This site asks a binder to satisfy two kinds of chemistry at once: the edge of a β-strand, whose backbone needs hydrogen-bond partners, and a neighbouring helix that mixes nonpolar and acidic side chains. The target is a HotDog ACOT-type domain-containing protein from Clostridiales bacterium 38-18.

Target sequence: MLKTSRLIKSEDLNHHGTLFAGRMAEWFVEASFGAAAVAVKNPDQIVCLKVHGLEFRRPAKKGDLIELTAQIANHGRTSITVHCDAKSAISHEPYVSGFITFVNVDEMGNKQPHNLEISYETEELKRLNLEAKALK

Starting minibinder, 80 residues: SDLDDVRVRLDMERDEDGTVEVDVEVTYDGETLRKSMRIELDEIDESFDFNILIDIFRDENGRIVVVIEVDGRELEFVLN

Co-folded model of the target and the binder:
């Protein structure tokens, strides 16, 4: 599990002064990548393969504190699927949640086994693992 | 706010030839608009670092505009 916090500042707003999704999608991908990269202990081996239908549905405001929680929900031989949840740490309102699949690669960009040993033993991880397996 | 009724769905997939397929659906007032684009890998700064920006605003005519930018490539939706 990797937790990241982002304070929404004026520089995160677009020139129109709204932050419906703004940099939220970018932060979401970065947090998800971080969970995978920490697991394999090498960010150079991790490539984003698929973003699985992220739905953005509410504006964020300057001064809100966004908490992103990323954790590995499923893995194959070469793949790592991360669940991420982004919500306000203040109001607890959800902004976006979903899954991103990464693949472990060699220096040539070819897929390679990551050899991770992960068990999904908590009730939350069991639920996320079932959801992740249904993505395909 | 009436902008709360806008839903933006983002799907992205990296193909074996190294292109990224970006699919966007925008839902407002029960209607769904869809657009897609392809991005070549040599246009993506780093393989794990997508610069993604989503903006939703009203233009001078009061129309809802949704702009999705991925690594300098842009999709635009205009709603009523």
């Amino acid at each position: 599990m990797l937790k990241t916090s982002r304070l929404i500042k004026s520089e995160d707003l677009n020139h129109h002064g709204t932050l419906f999704a703004g940099r939220m999608a970018e932060w979401f991908v970065e947090a998800s990548f971080g969970a995978a990269a920490v697991a394999v202990k090498n960010p150079d081996q991790i490539v984003c393969l698929k973003v699985h239908g992220l739905e953005f549905r509410r504006p964020a405001k300057k001064g809100d504190l966004i908490e992103l929680t990323a954790q590995i929900a499923n893995h194959g031989r070469t793949s790592i699927t991360v669940h991420c949840d982004a919500k306000s740490a203040i109001s607890h309102e959800p902004y976006v949640s979903g899954f991103i699949t990464f693949v472990n690669v060699d220096e040539m960009g070819n897929k390679q086994p990551h050899n991770l040993e992960i068990s999904y033993e908590t009730e939350e991880l069991k639920r996320l693992n079932l959801e992740a397996k249904a993505l395909k | 706010s009436d902008l709360d009724d806008v839903r933006v769905r983002l799907d992205m997939e990296r193909d074996e030839d190294g292109t990224v397929e970006v699919d966007v659906e925008v839902t407002y007032d029960g209607e769904t608009l869809r657009k897609s684009m392809r991005i070549e890998l040599d246009e993506i700064d780093e393989s794990f670092d997508f610069n993604i920006l989503i903006d939703i605003f009203r233009d001078e005519n009061g129309r809802i505009v949704v702009v999705i930018e991925v690594d300098g490539r842009e999709l635009e939706f205009v709603l009523n």

Binder strand 1 runs along target Leu49 to Phe56. Binder strand 4 and the loop before it face the helix and nearby target residues. All structures and outcomes here are computed predictions, untested by experiment. Each mutant is made from the best design so far, called the baseline.

## Mutant 1: V8Y+L10V

In binder strand 1, Val8 pairs backbone to backbone with target Phe56, and Leu10 with target Gly53 and Leu54. Compared with the baseline, V8Y+L10V is predicted to reduce affinity sharply. No reliable bound structure emerges. Adding a bulky ring while shortening its neighbour on the same strand face may spoil the fit.

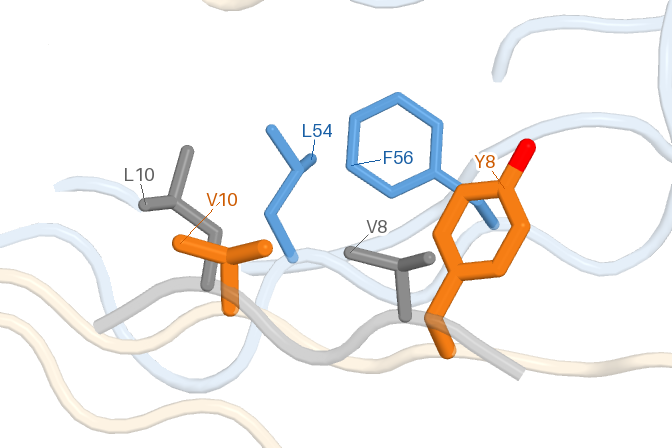
Binder edits V8Y and L10V are shown by target Leu54 and Phe56, with old side chains gray, new ones orange and target residues blue. Only one of the repeated predictions is pictured each time, with dashes for its possible hydrogen bonds; a bond that most other predictions lack is treated as absent in the text.

## Mutant 2: D11P+M12Q

Binder Asp11 hydrogen-bonds to the backbone of target Gly53, while binder Met12 pairs with and rests against target Val51. Relative to the baseline, D11P+M12Q seems to strongly disfavor the modelled complex. The binder's placement becomes uncertain. Proline, which lacks a backbone NH, may disrupt the middle of strand 1, though the polar glutamine could contribute.

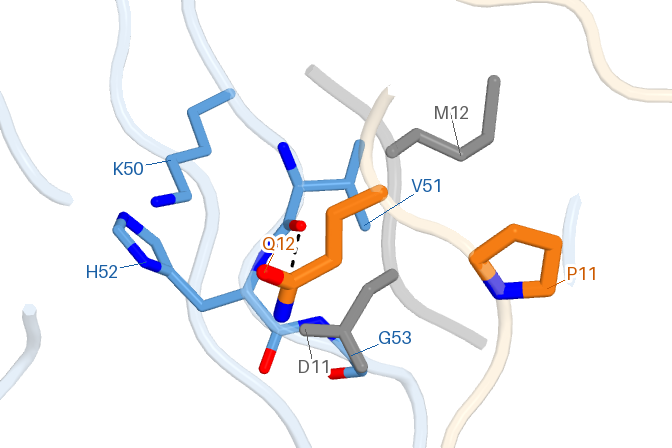
Binder edits D11P and M12Q appear beside target Lys50 through Gly53.

## Mutant 3: V6E+I54L

Binder loop residue Val6 grazes target Phe56 and Arg57. In strand 4, Ile54 contacts target Ala21 and Phe56 and shares a backbone hydrogen bond with target Gly22. The predicted effect of V6E+I54L on binding is severely detrimental. No dependable complex is found. A new charge near an aromatic ring may be costly, but the edits are not separated.

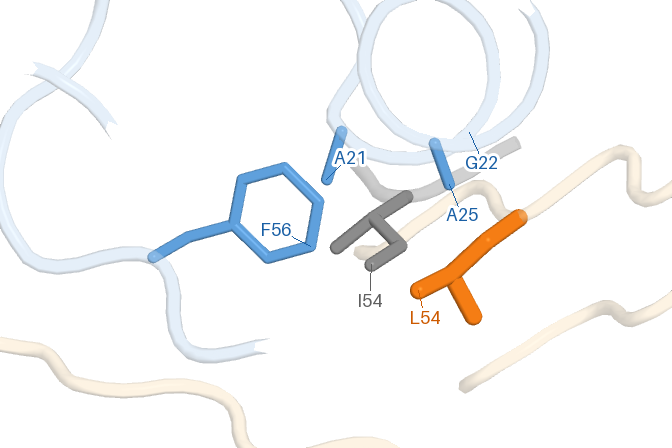
Binder edit I54L sits among target Ala21, Gly22, Ala25 and Phe56.

## Mutant 4: D11P+E13M

Binder Asp11 bonds to the target's Gly53 backbone, and binder Glu13 forms a salt bridge with target Lys50. D11P+E13M is expected to bind far worse than the baseline. The new contacts cannot be read reliably. A distorted strand and the removal of a charge pair are both plausible causes.

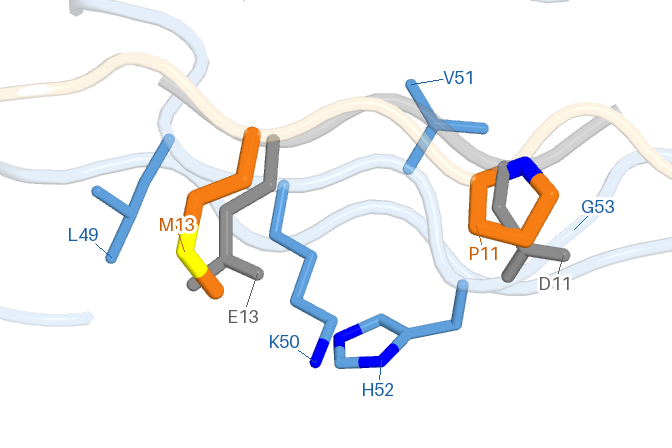
Binder edits D11P and E13M lie along target Leu49 through Gly53.

## Mutant 5: V8H+D11Y

Binder Val8 and Asp11 hydrogen-bond to the target backbone at Phe56 and Gly53, respectively. Once V8H+D11Y is made, the binder is predicted to grip more loosely than the baseline. His8 keeps the pairing and leans on target Phe56, Tyr11 meets target His52 and Gly53, and binder Arg9 gains a salt bridge to target Glu55. Hydrogen bonds from binder positions 11, 54 and 55 disappear, perhaps outweighing those gains.

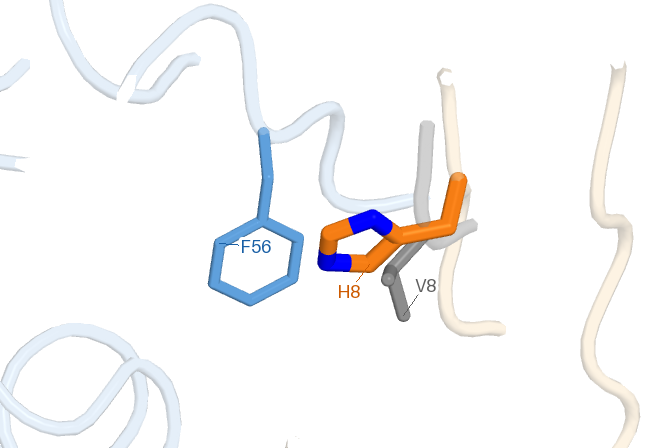
Binder edit V8H is drawn with target Phe56.

## Mutant 6: M12A+F48Q

Binder Met12 lies against target Val51, and binder loop residue Phe48 against target Phe33. What M12A+F48Q does to predicted binding, relative to the baseline, is reduce it. No trustworthy structure is available to explain why. Giving up two large nonpolar side chains at once may be too much for this particular baseline.

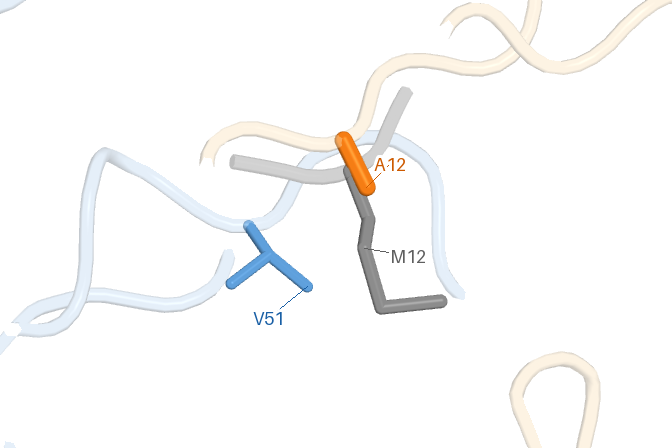
Binder edit M12A is drawn with target Val51.

## Mutant 7: L10F+D11P

Binder Leu10 pairs with target Gly53 and Leu54, and binder Asp11 also bonds to that glycine. Compared with the baseline, L10F+D11P is predicted to reduce affinity greatly. The binder finds no well-defined position. Every mutant carrying Pro11 fares this badly, which casts suspicion on the proline, although the larger ring may also crowd the interface.

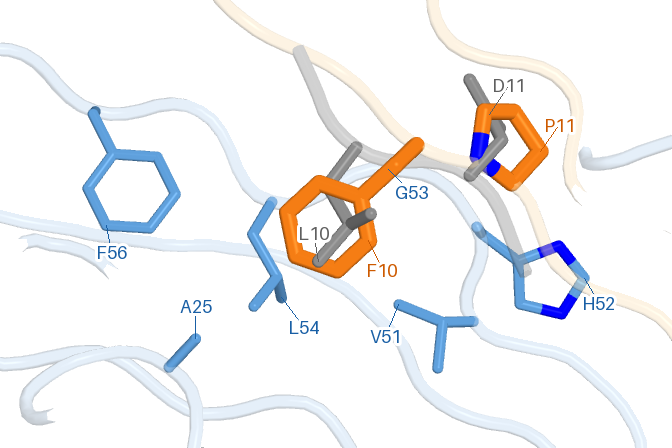
Binder edits L10F and D11P appear near target Ala25, Val51, Gly53, Leu54 and Phe56.

## Mutant 8: E13R+R14K

Binder Glu13 is salt-bridged to target Lys50. Binder Arg14 touches target Val47 and Leu49, pairing with the latter's backbone. Relative to the baseline, E13R+R14K seems to heavily disfavor the computed complex. The bound arrangement is unresolved. Charge reversal beside the target lysine is a likely cause, with the shorter side chain at binder position 14 possibly adding to it.

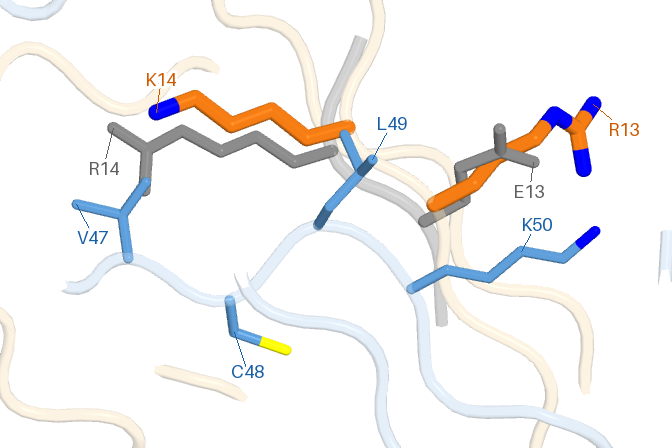
Binder edits E13R and R14K face target Val47 through Lys50.

## Mutant 9: V6P+I54T

Binder Val6 only brushes the target, whereas Ile54 nestles against target Ala21 and Phe56. The effect of V6P+I54T on modelled binding is detrimental. Pro6 makes no lasting contact. Thr54 still touches target Ala21 but loses Phe56 and the backbone bond to Gly22, suggesting that threonine is too small or polar here.

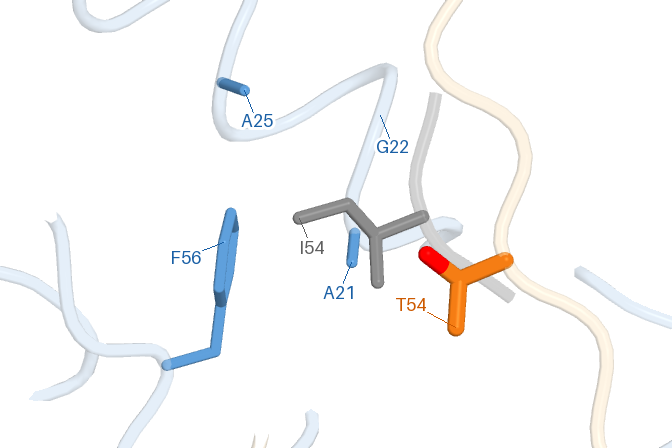
Binder edit I54T sits among target Ala21, Gly22, Ala25 and Phe56.

## Mutant 10: E13D+F50V

Binder Glu13 pairs its charge with target Lys50, and binder loop residue Phe50 rests on target Cys48. E13D+F50V is expected to bind worse than the baseline. The interface is too uncertain to inspect. Both side chains get shorter, so either may fall short of its partner.

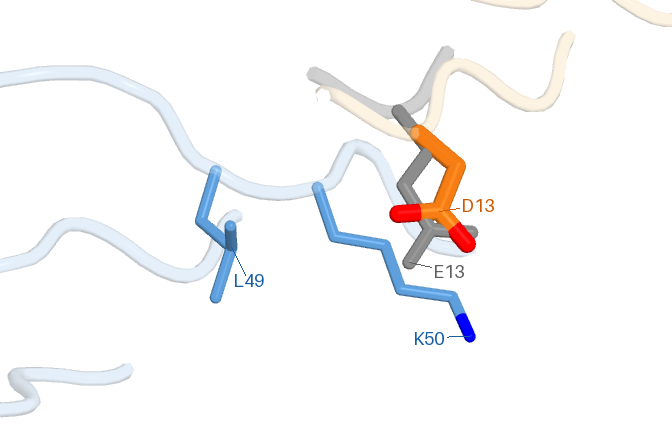
Binder edit E13D is shown beside target Leu49 and Lys50.

## Mutant 11: V8Y+I56V

Binder Val8 pairs with target Phe56, while Ile56 in strand 4 skims target Thr18 and Phe20. With V8Y+I56V in place, the predicted grip is looser than the baseline's. Tyr8 adds packing against target Phe56, and binder Val56 bonds through its backbone to target His16. However, binder Ile54 loses its bond to target Gly22, and binder Arg7 and Arg14 lose packing, so the binder may be shifting to accommodate the ring.

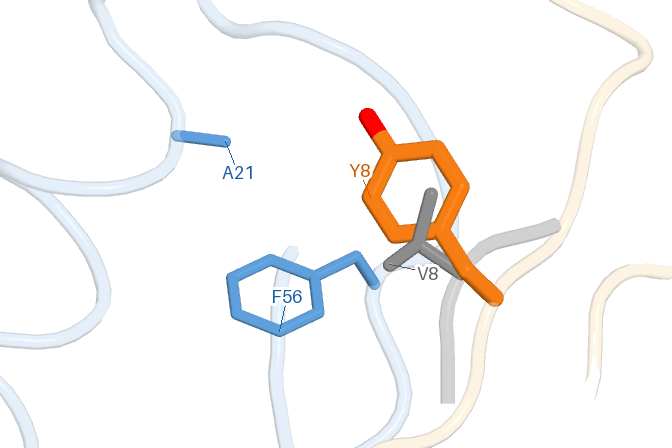
Binder edit V8Y is shown by target Ala21 and Phe56.

## Mutant 12: L10I+V78I

Binder Leu10 pairs with target Gly53 and Leu54, and Val78 in strand 6 has no persistent target contact. What L10I+V78I does to computed binding is weaken it relative to the baseline. Ile10 keeps the pairing, Ile78 stays uninvolved, and binder Arg7 leaves target Glu55. These contacts do not clearly explain the loss.

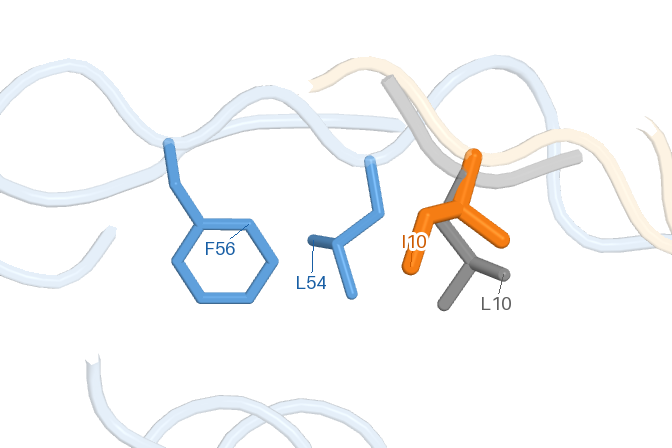
Binder edit L10I is drawn with target Leu54 and Phe56.

## Mutant 13: D49M+I54L

Binder loop residue Asp49 has no stable target partner, and binder Ile54 contacts target Ala21, Gly22 and Phe56. Compared with the baseline, D49M+I54L is predicted to enhance affinity, and both edits carry forward.

Met49 now rests against target Glu30, while binder Leu54 preserves the isoleucine's contacts. Binder Phe48 gains packing with target Val47 and a backbone bond to target Cys48. Removing an acid near the target glutamate may let the loop settle closer. I54L also appears in mutant 3, so its accompanying edit evidently matters.

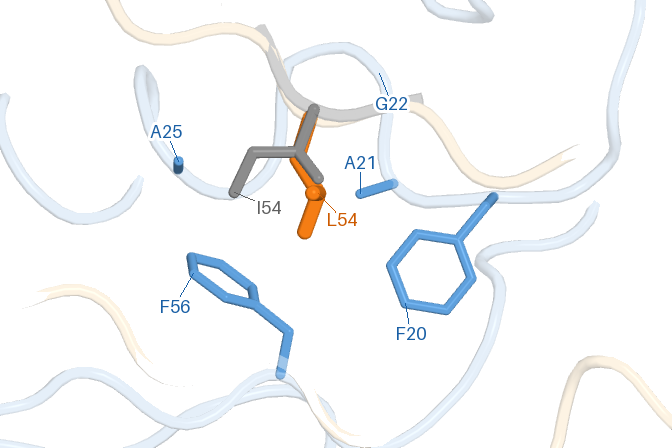
Binder edit I54L sits among target Phe20, Ala21, Gly22, Ala25 and Phe56.

## Mutant 14: V8H+D55L

Binder Val8 pairs with target Phe56, and Asp55 in strand 4 hydrogen-bonds to target Asn14 and Thr18. Relative to the new baseline, V8H+D55L seems to strongly disfavor the predicted complex. No credible binding geometry remains. Leucine cannot replace the aspartate's hydrogen bonds, a plausible cause, though His8 also features in the weaker mutant 5.

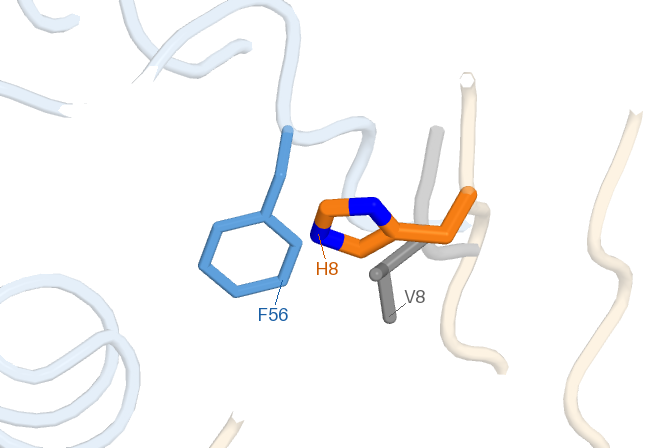
Binder edit V8H appears next to target Phe56.

## Mutant 15: V8P+F48Q

Binder Val8 bonds to the backbone of target Phe56. Binder Phe48 touches target Phe33 and Val47 and pairs with target Cys48. V8P+F48Q is expected to bind better than the baseline, and replaces it.

Pro8 packs against target Phe56 and keeps the backbone bond, presumably through its carbonyl. Gln48 retains the old contacts, reaches target Asp44 and hydrogen-bonds to the backbones of target Pro43 and Ile46. Binder Phe50 also meets target Leu49. The amide may anchor the loop. Unlike in mutant 6, it has Pro8, Met12, Met49 and Leu54 alongside it in the binder, which may explain the different result.

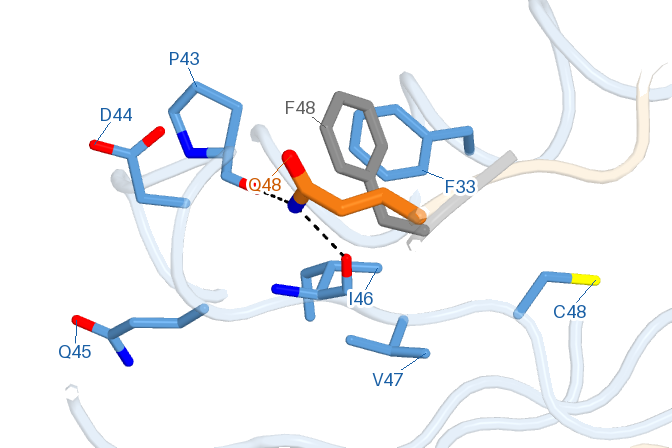
Binder edit F48Q is shown with target Phe33 and Pro43 through Cys48.

## Mutant 16: L3M+R9F

Binder loop residue Leu3 lightly touches target Phe20, and Arg9 in strand 1 lies against target Gly53. The computed effect of L3M+R9F on binding is highly detrimental. The binder cannot be placed with confidence. A rigid ring may suit this spot near target Glu55 less well than a flexible, positive arginine.

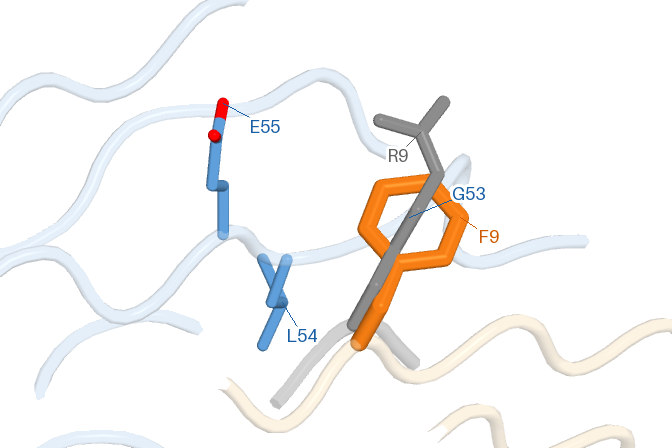
Binder edit R9F faces target Gly53, Leu54 and Glu55.

## Mutant 17: M12A+L41P

Binder Met12 pairs with and packs against target Val51, while binder loop residue Leu41 makes no regular target contact. Once M12A+L41P is made, the binder is predicted to grip more tightly than the baseline, and both edits are kept.

Ala12 preserves the methionine's contacts, and Pro41 stays off the target. Binder Phe50 gains target Lys50 as binder Arg14 releases target Val47. Alanine may leave more room for Phe50, or proline may stiffen its loop. Given mutant 6, any benefit of alanine probably depends on context.

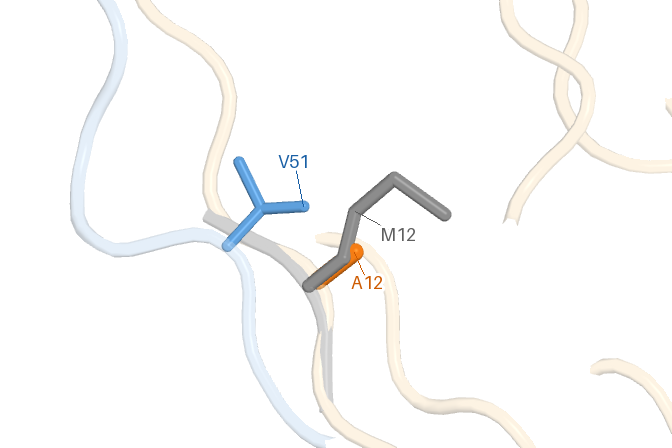
Binder edit M12A appears next to target Val51.

## Mutant 18: R9L+M49L

Binder Arg9 touches target Gly53 and bonds to its backbone, and binder Met49 spans target Val29, Glu30 and Phe33. What R9L+M49L does to predicted binding, relative to the baseline, is reduce it. Leu9 contacts target Gly53 and Glu55 without the hydrogen bond, and binder Leu49 no longer reaches target Glu30. Binder Ala12 also stops packing against target Val51. These losses may outweigh new packing by binder Leu10 and Leu54.

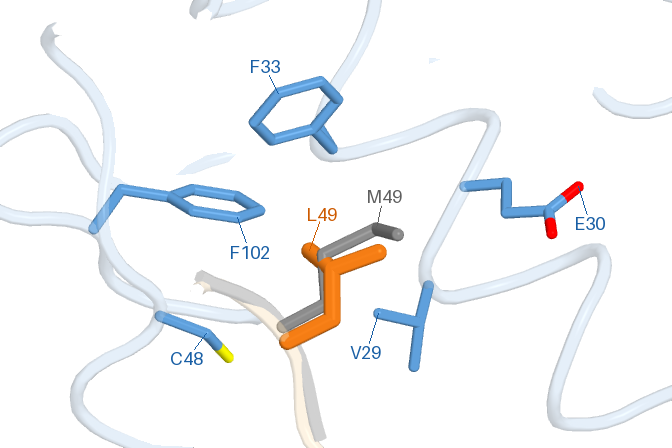
Binder edit M49L sits near target Val29, Glu30, Phe33, Cys48 and Phe102.

## What the target wants

The best design is mutant 17, which carries V8P+M12A+L41P+F48Q+D49M+I54L. It is predicted to bind far better than the start, with a confidently modelled interface.

Final sequence: SDLDDVRPRLDAERDEDGTVEVDVEVTYDGETLRKSMRIEPDEIDESQMFNILLDIFRDENGRIVVVIEVDGRELEFVLN

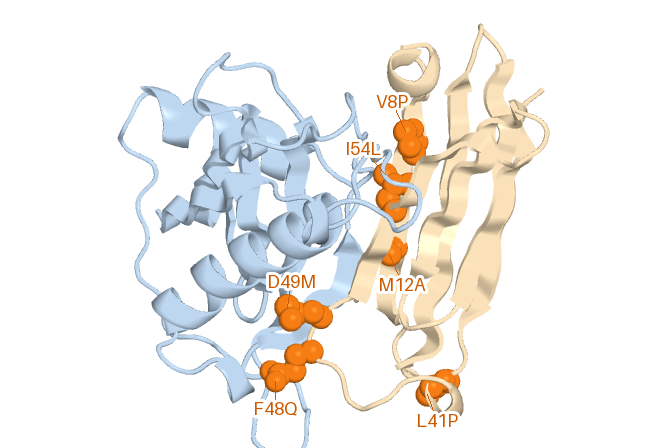
The final complex shows the target in pale blue and the binder in pale orange, with side chains that differ from the start as orange spheres.

Because the edits come in pairs, preferences at single positions are inferences. The predictions favor an intact strand 1, with binder positions 8, 10, 12 and 14 pairing along the target's edge. Compact side chains fit at 8 and 12, with leucine at 10. Between them, the favored residues are polar: Arg9 and Asp11 for the backbone of target Gly53, and Glu13 for target Lys50.

In the binder loop, the predictions favor an amide at 48 to bond with the target backbone, a long, flexible nonpolar chain at 49 across the helix, and an aromatic ring at 50 against target Cys48 through Val51. In strand 4, they favor a leucine-sized nonpolar residue at 54 against target Ala21 and Phe56, and aspartate at 55 for target Asn14.

They argue against proline at binder position 11, aromatic rings at 8, nonpolar replacements at 9 or 55, a shortened or reversed charge at 13, and a small polar residue at 54.